# Minibinder design against a Nif11 domain-containing protein

The target is a bacterial Nif11 domain-containing protein.

Target sequence: MSMKISGLDNLSKKLNKIKKSAEKIHGNHSVPITEFFNNEFMCKYSKFKSFGEFADKSGFDFSDIESINDAELDAFICKKTSFSSWEEMKSAAAKDWALKQLEF

Starting binder sequence: SNFIIEANGDYLHVYFSPREVALLAMEQMTRVTGEAIIEAIEELEGDEEEAKEIVEEMLKLEKKYQKEILRKAEEEEDD

In silico complex, binder last:
């Protein structure tokens, strides 16, 4: 197989895999919080090694997020991560998670 | 990004619209096409005409896939 045909074929396979993966991720998902805030994500955007460490240092109970004061949570996130709010942190994690689903 | 994200205990509940997924997929398609183009230019070093031809074909392929995924997303929003 010539190098030109092989290069196009390899790209076509990667593009098709991305397309097929996209068909799987639209819609509603319930994902464990640590799958979104996995260790790679936490190390990339903070000095914490895991979500568990982040949650422990925060003093907040993330199993009861509705009880957490929004301003206090945003302040902790702003101080301890590269994000300015909980909403921003969630959005970044969702984007990273979706992009990982779109890898081959 | 306009993801709908709600945290509930140990879970995040997220909604990815067909359009948002298509846009993310198109971003990934651009990235992998760019990587393929760079690799092709390096492998065809010294043959500028052949490198130009494969780059043009790779860009056409990228555009074909991006059009297809956007069209499919529009169809799924009608469901």
């Amino acid at each position: 197989m010539s190098m030109k045909i092989s290069g196009l074929d390899n790209l076509s396979k990667k593009l098709n895999k991305i397309k097929k993966s996209a068909e799987k991720i639209h819609g509603n998902h319930s994902v464990p919080i640590t799958e979104f805030f996995n260790n790679e994500f936490m190390c990339k955007y903070s000095k914490f090694k895991s979500f568990g460490e982040f949650a422990d240092k925060s003093g907040f109970d993330f199993s009861d997020i509705e009880s957490i004061n929004d301003a206090e949570l945003d302040a902790f996130i702003c101080k301890k991560t590269s994000f300015s709010s909980w909403e921003e942190m969630k959005s970044a994690a969702a984007k990273d998670w979706a992009l990982k689903q779109l890898e081959f | 990004s306009n993801f709908i994200i709600e945290a509930n205990g140990d879970y995040l509940h997220v909604y990815f619209s067909p359009r948002e997924v298509a846009l993310l997929a198109m971003e990934q398609m651009t990235r992998v096409t760019g990587e393929a183009i760079i690799e092709a230019i390096e492998e065809l070093e010294g043959d500028e005409e052949e490198a130009k031809e494969i780059v043009e074909e790779m860009l056409k392929l990228e555009k074909k896939y991006q059009k297809e995924i956007l069209r499919k997303a529009e169809e799924e929003e009608d469901d």

All structures and outcomes described here are computed rather than measured, and real binding may differ.

## The first helix and the paired strand

In comparison to the starting design, which serves as the first reference, the binder carrying Q28L and T33D shows a large loss of predicted affinity. In the reference, Q28 lies against the target's I18, L99 and L102, and T33 against its L11. The mutant cannot be placed reliably on the target. A charged aspartate beside a leucine is a plausible cost, but the two mutations are not separated.

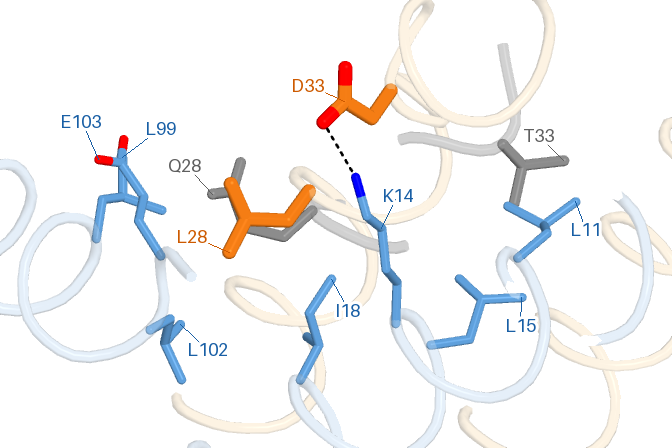
Q28L and T33D near the target's L11, I18, L99 and L102, with old side chains in gray, new ones in orange and target residues in blue. Throughout, dashed lines are the polar contacts of just the one model drawn; the text goes by what most predictions agree on, which may be fewer bonds.

With F16Y and V21A swapped in, the design ends up a stronger predicted binder and becomes the reference. Y16, in a loop, keeps the phenylalanine's backbone hydrogen bond to the target's G27 and its packing on H29, A94, W97 and A98. It also reaches the target's I25 and forms a hydrogen bond to the backbone of A94, which may anchor the ring. In the first helix, the smaller A21 gives up the target's A22 but retains I25 and H26. Either mutation could account for the gain.

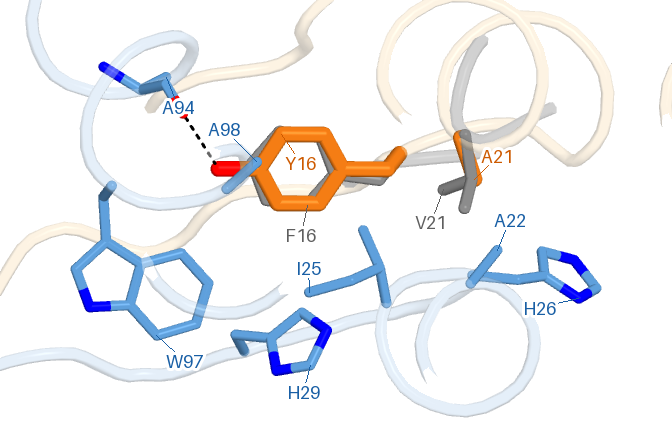
F16Y and V21A with the target's A22, I25, H26, H29, A94, W97 and A98.

When it comes to L12I and L24F, modelled binding improves, and both are carried into the new reference. On the second strand, I12 keeps the leucine's backbone pairing with the target's V31 and its packing on I33, F36 and F37. In the first helix, F24 adds the target's A98 to the existing K95 and L99 contacts. Isoleucine generally suits strands, and a phenyl ring covers more nonpolar surface, so both may contribute.

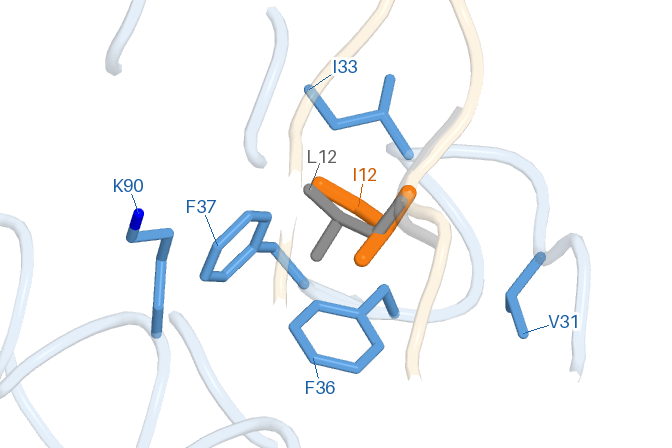
L12I beside the target's V31, I33, F36 and F37.

The I12W and M58N mutations are predicted to hurt binding severely. Tryptophan extends beyond the isoleucine's partners to the target's I65, W86 and K90, but the binder's neighbouring strand loses contacts at I5 and A7, which suggests crowding. In the second helix, M58 covers the target's G7, L8 and L11, whereas the shorter, polar asparagine reaches only L11. The reference is retained.

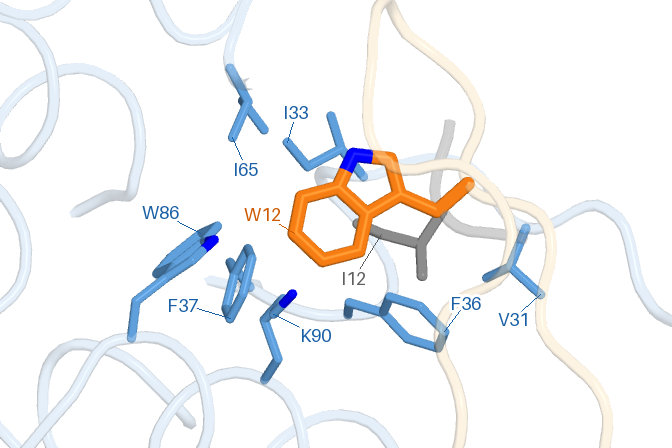
I12W among the target's I33, F36, F37, I65, W86 and K90.

## The helices and the loop before them

Relative to the reference, the binder carrying S17Q and A25I shows lower predicted affinity. S17, in the loop, only grazes the target's H26, and glutamine finds no lasting partner. A25 sits loosely near the target's I18, A22 and L102, while isoleucine presses on A22. The binder's P18 and A21 lose contacts with the target's H26 and I25 respectively, so the added bulk may displace the start of the first helix.

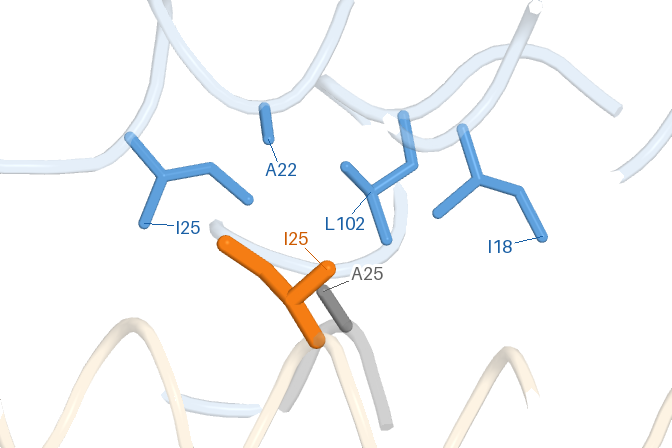
A25I facing the target's I18, A22, I25 and L102.

Given R31K and I54V, the design is expected to bind much like the reference, and neither is kept. Position 31, in the first helix, makes no persistent target contact with either basic residue. In the second helix, valine meets the target's K4 just as isoleucine does, so the extra carbon appears dispensable.

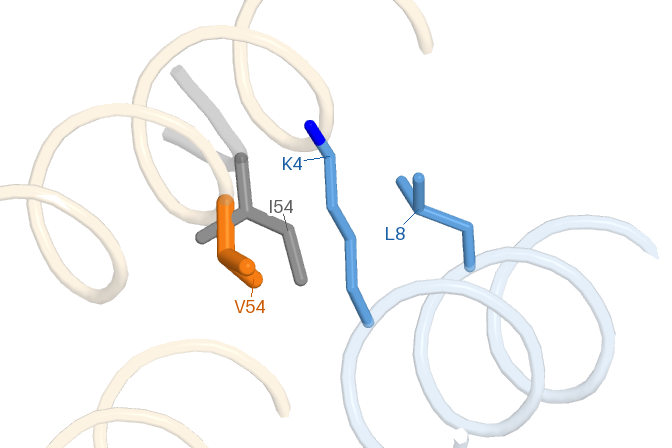
I54V next to the target's K4 and L8.

As for Y16E and E27A, predicted binding gets much worse, and the model finds no dependable arrangement of the complex. Glutamate puts a charge where the tyrosine ring lies among the target's I25, A94, W97 and A98. Alanine removes the side chain with which E27, in the first helix, forms a salt bridge to the target's K95 and touches L99. Either could be damaging, and both are dropped.

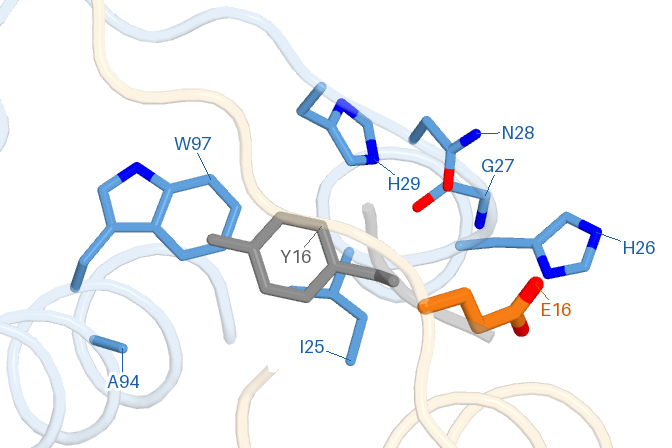
Y16E with the target's I25, G27, H29, A94 and W97.

The I5V and Y65A pair is roughly neutral for computed binding and is not adopted. On the first strand, valine preserves the packing on the target's F36 and K90 and the backbone hydrogen bond to K90. In the second helix, A65 keeps the target's L15 but loses N16, and the binder's L61 shifts from the target's S12 and L15 toward L8. This helix seems able to accommodate some repacking.

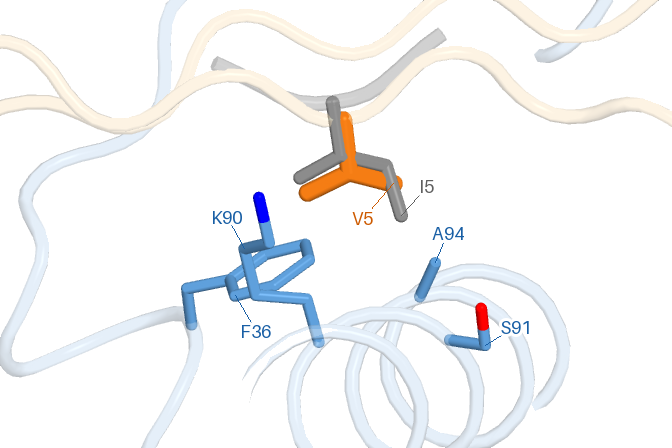
I5V near the target's F36, K90, S91 and A94.

## The second strand and its surroundings

Compared with the reference, the binder carrying V14H and E62M shows a steep drop in predicted affinity and is discarded. V14 pairs its backbone with the target's H29 and rests on F36. Histidine keeps both interactions and adds packing on the target's H29, V31 and W97, while the binder's E27 loses its salt bridge. A larger, polar ring may fit poorly in this mostly hydrophobic space. Position 62, in the second helix, only brushes the target's L15 before and after.

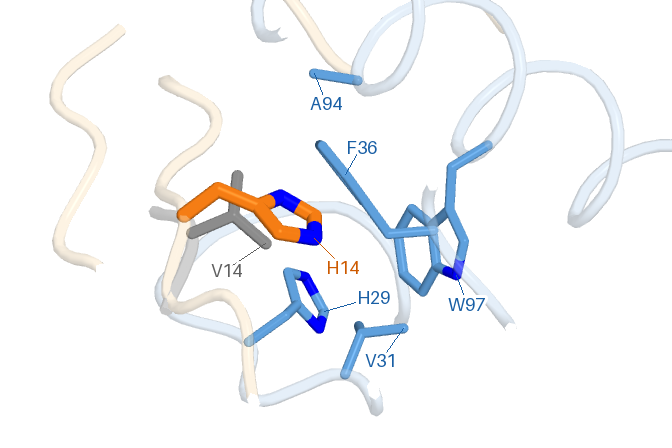
V14H among the target's H29, V31, F36 and W97.

Swapping in Y16L and I54V leaves a far weaker predicted binder, so the reference stands. Leucine retains the target's I25 and the backbone bond to G27, but loses H29, A94, W97 and A98, including the hydrogen bond to A94. V54 still meets the target's K4. Because I54V is tolerated alongside R31K, Y16L is the likelier cause.

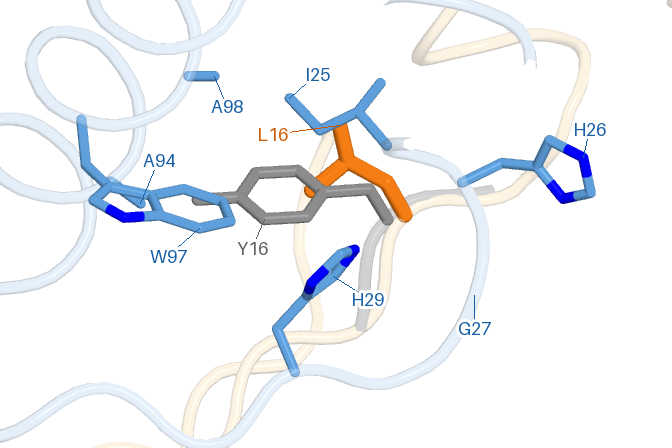
Y16L with the target's I25, G27, H29, A94, W97 and A98.

With R31K and E62L, modelled binding stays about where it was, and the reference is unchanged. K31 again has no stable partner, and L62, like the glutamate, only skims the target's L15. Tolerance of a hydrophobic residue here suggests that V14H, more than E62M, underlies the earlier loss.

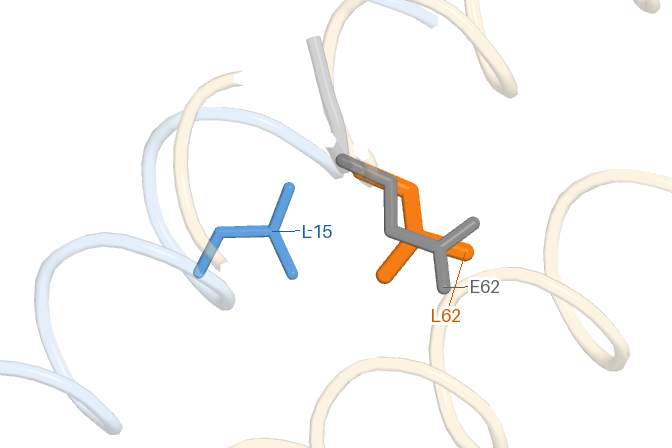
E62L beside the target's L15.

The Y16S and E76H mutations are about neutral for predicted binding and are not retained. Serine keeps only the backbone bond to the target's G27, and position 76, late in the second helix, loses its marginal contact with the target's H26. The binder's F3 gains the target's A98 and F24 gains I25 and L102, which may partly compensate, although the E27 salt bridge disappears. A ring at position 16 is thus apparently not essential, and the contacts do not explain why serine fares better than leucine.

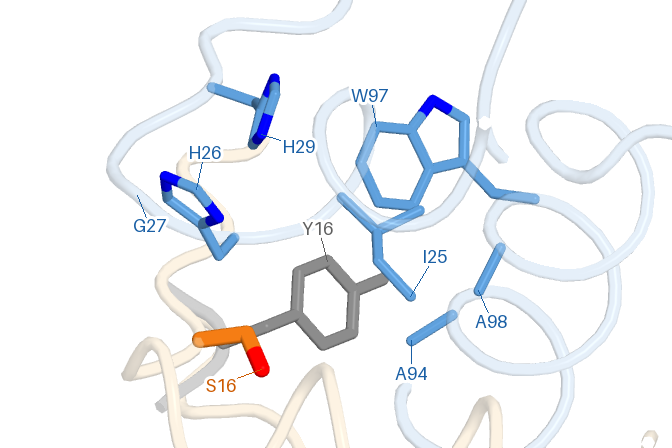
Y16S with the target's I25, G27, H29, A94, W97 and A98.

Against the reference, the binder carrying V14I and A25L shows a large loss of computed affinity and is set aside. I14 keeps the valine's interactions and adds the target's W97, while L25 packs on the target's I18 and A22, which alanine hardly reaches. Meanwhile, the binder's I12 loses the target's F37, and Y16 loses H29. Together with the V14H and A25I trials, this suggests limited room at both positions, though neither is ever mutated alone.

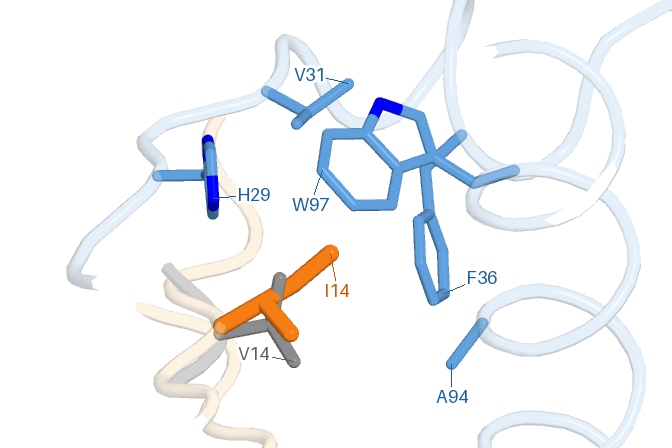
V14I near the target's H29, V31, F36 and W97.

## The helical contacts and the first strand

With Q28I and I54V in place, the design is predicted to bind about as well as the reference, which is kept. I28 adds the target's L99 to the glutamine's contacts with I18 and L102, and V54 remains on the target's K4. Position 28 evidently can accept a hydrophobic residue, which points tentatively to T33D as the problem in the first trial.

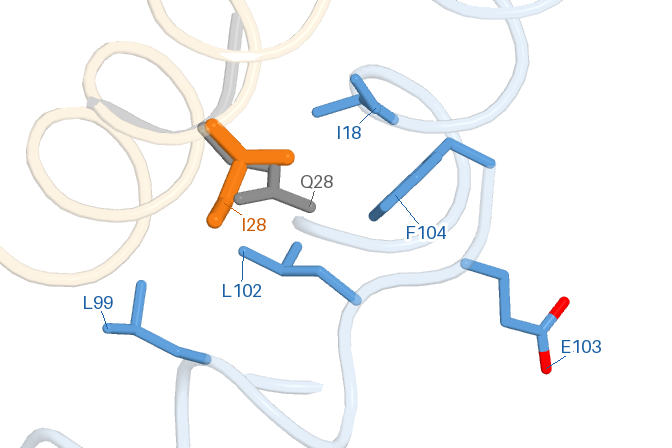
Q28I facing the target's I18, L99 and L102.

When it comes to A7M and L61Q, expected binding hardly moves, and neither is carried forward. On the first strand, methionine extends from the alanine's partner, the target's I65, to I33, F62 and W86, though the binder's I5 loses its hydrogen bond to the target's K90. In the second helix, glutamine replaces the leucine's packing on the target's L11, S12 and L15 with glancing contacts. A gain and a loss may cancel, or both effects may be small.

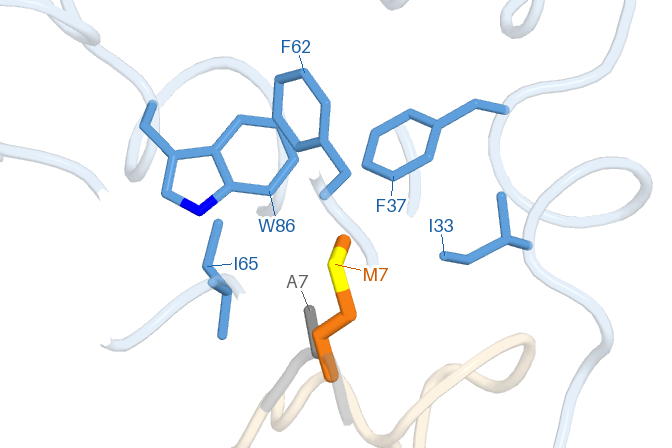
A7M among the target's I33, F62, I65 and W86.

The Y16L and A36V pair is predicted to hurt binding and is dropped. Leucine again keeps only the target's I25 and the backbone bond to G27, while V36, in the first helix, rests on the target's L11 as alanine does. A second loss with a different accompanying mutation strengthens the inference that leucine suits this loop poorly.

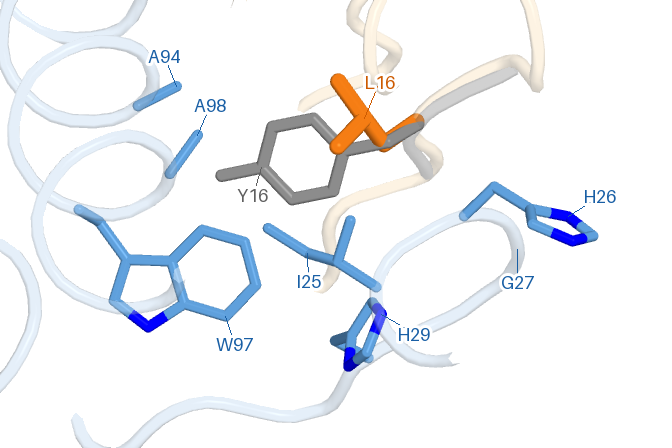
Y16L beside the target's I25, G27, H29, A94, W97 and A98.

In comparison to the reference, the binder carrying V32A and Y65A shows essentially no change in predicted affinity and does not replace it. In the first helix, A32 keeps the target's F104 but loses I18, and A65 again keeps only the target's L15. The binder's L61 loses its packing, while Q28 gains the target's L99 and F104 and a hydrogen bond to the L99 backbone, possibly offsetting the losses.

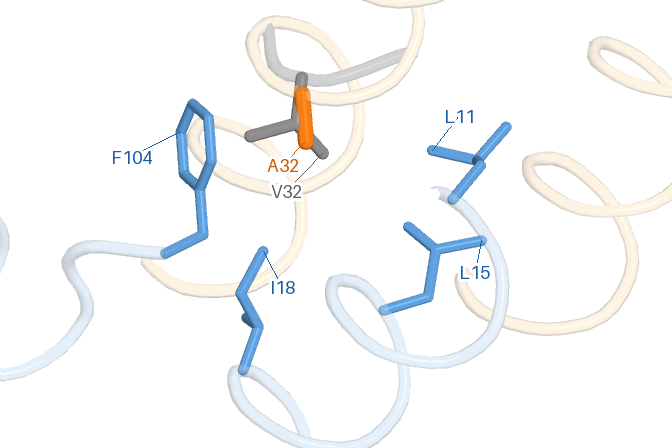
V32A near the target's L11, L15, I18 and F104.

## The complete interface

The best design is the reference established in the third trial. It carries L12I, F16Y, V21A and L24F, has a confidently modelled interface, and is predicted to bind far better than the starting design.

Final binder sequence: SNFIIEANGDYIHVYYSPREAALFAMEQMTRVTGEAIIEAIEELEGDEEEAKEIVEEMLKLEKKYQKEILRKAEEEEDD

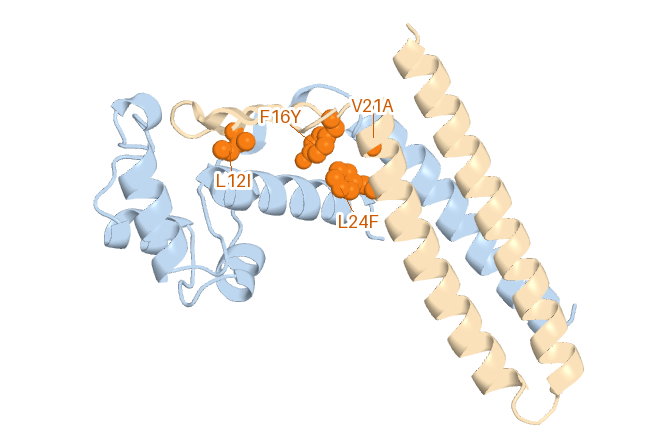
The final complex, with the target in pale blue, the binder in pale orange and side chains that differ from the start as orange spheres.

The predictions favor a binder that extends the target's strand, with backbone hydrogen bonds from binder positions 10, 12, 14 and 16 to the target's I33, V31, H29 and G27. The preferred side chains here are moderate in size and nonpolar: isoleucine at 12, against the target's I33, F36 and F37, and valine at 14. At position 16 they favor tyrosine, lying against the target's W97 and hydrogen bonding to A94, although serine is tolerated in one combination.

In the first helix, the favored design has alanine at 21 and 25, phenylalanine at 24 against the target's K95, A98 and L99, and glutamine at 28, where isoleucine also serves. Uncharged residues at binder positions 29, 33, 36 and 58 cover the target's hydrophobic stripe of L8, L11, L15 and I18. Around this core, the binder's E27, E53, E68 and K72 form salt bridges with the target's K95, K4, K19 and E23. Binder positions 5, 31, 32, 54, 62 and 65 accept the substitutions tried with little predicted effect.

Since every trial pairs mutations, the cautions are inferences. The predictions disfavor tryptophan at 12, larger residues at 14 and 25, leucine or glutamate at 16, aspartate at 33 and asparagine at 58. Additional contacts are not a reliable guide on this target, because several bulkier side chains touch more of it in designs that are predicted to bind worse.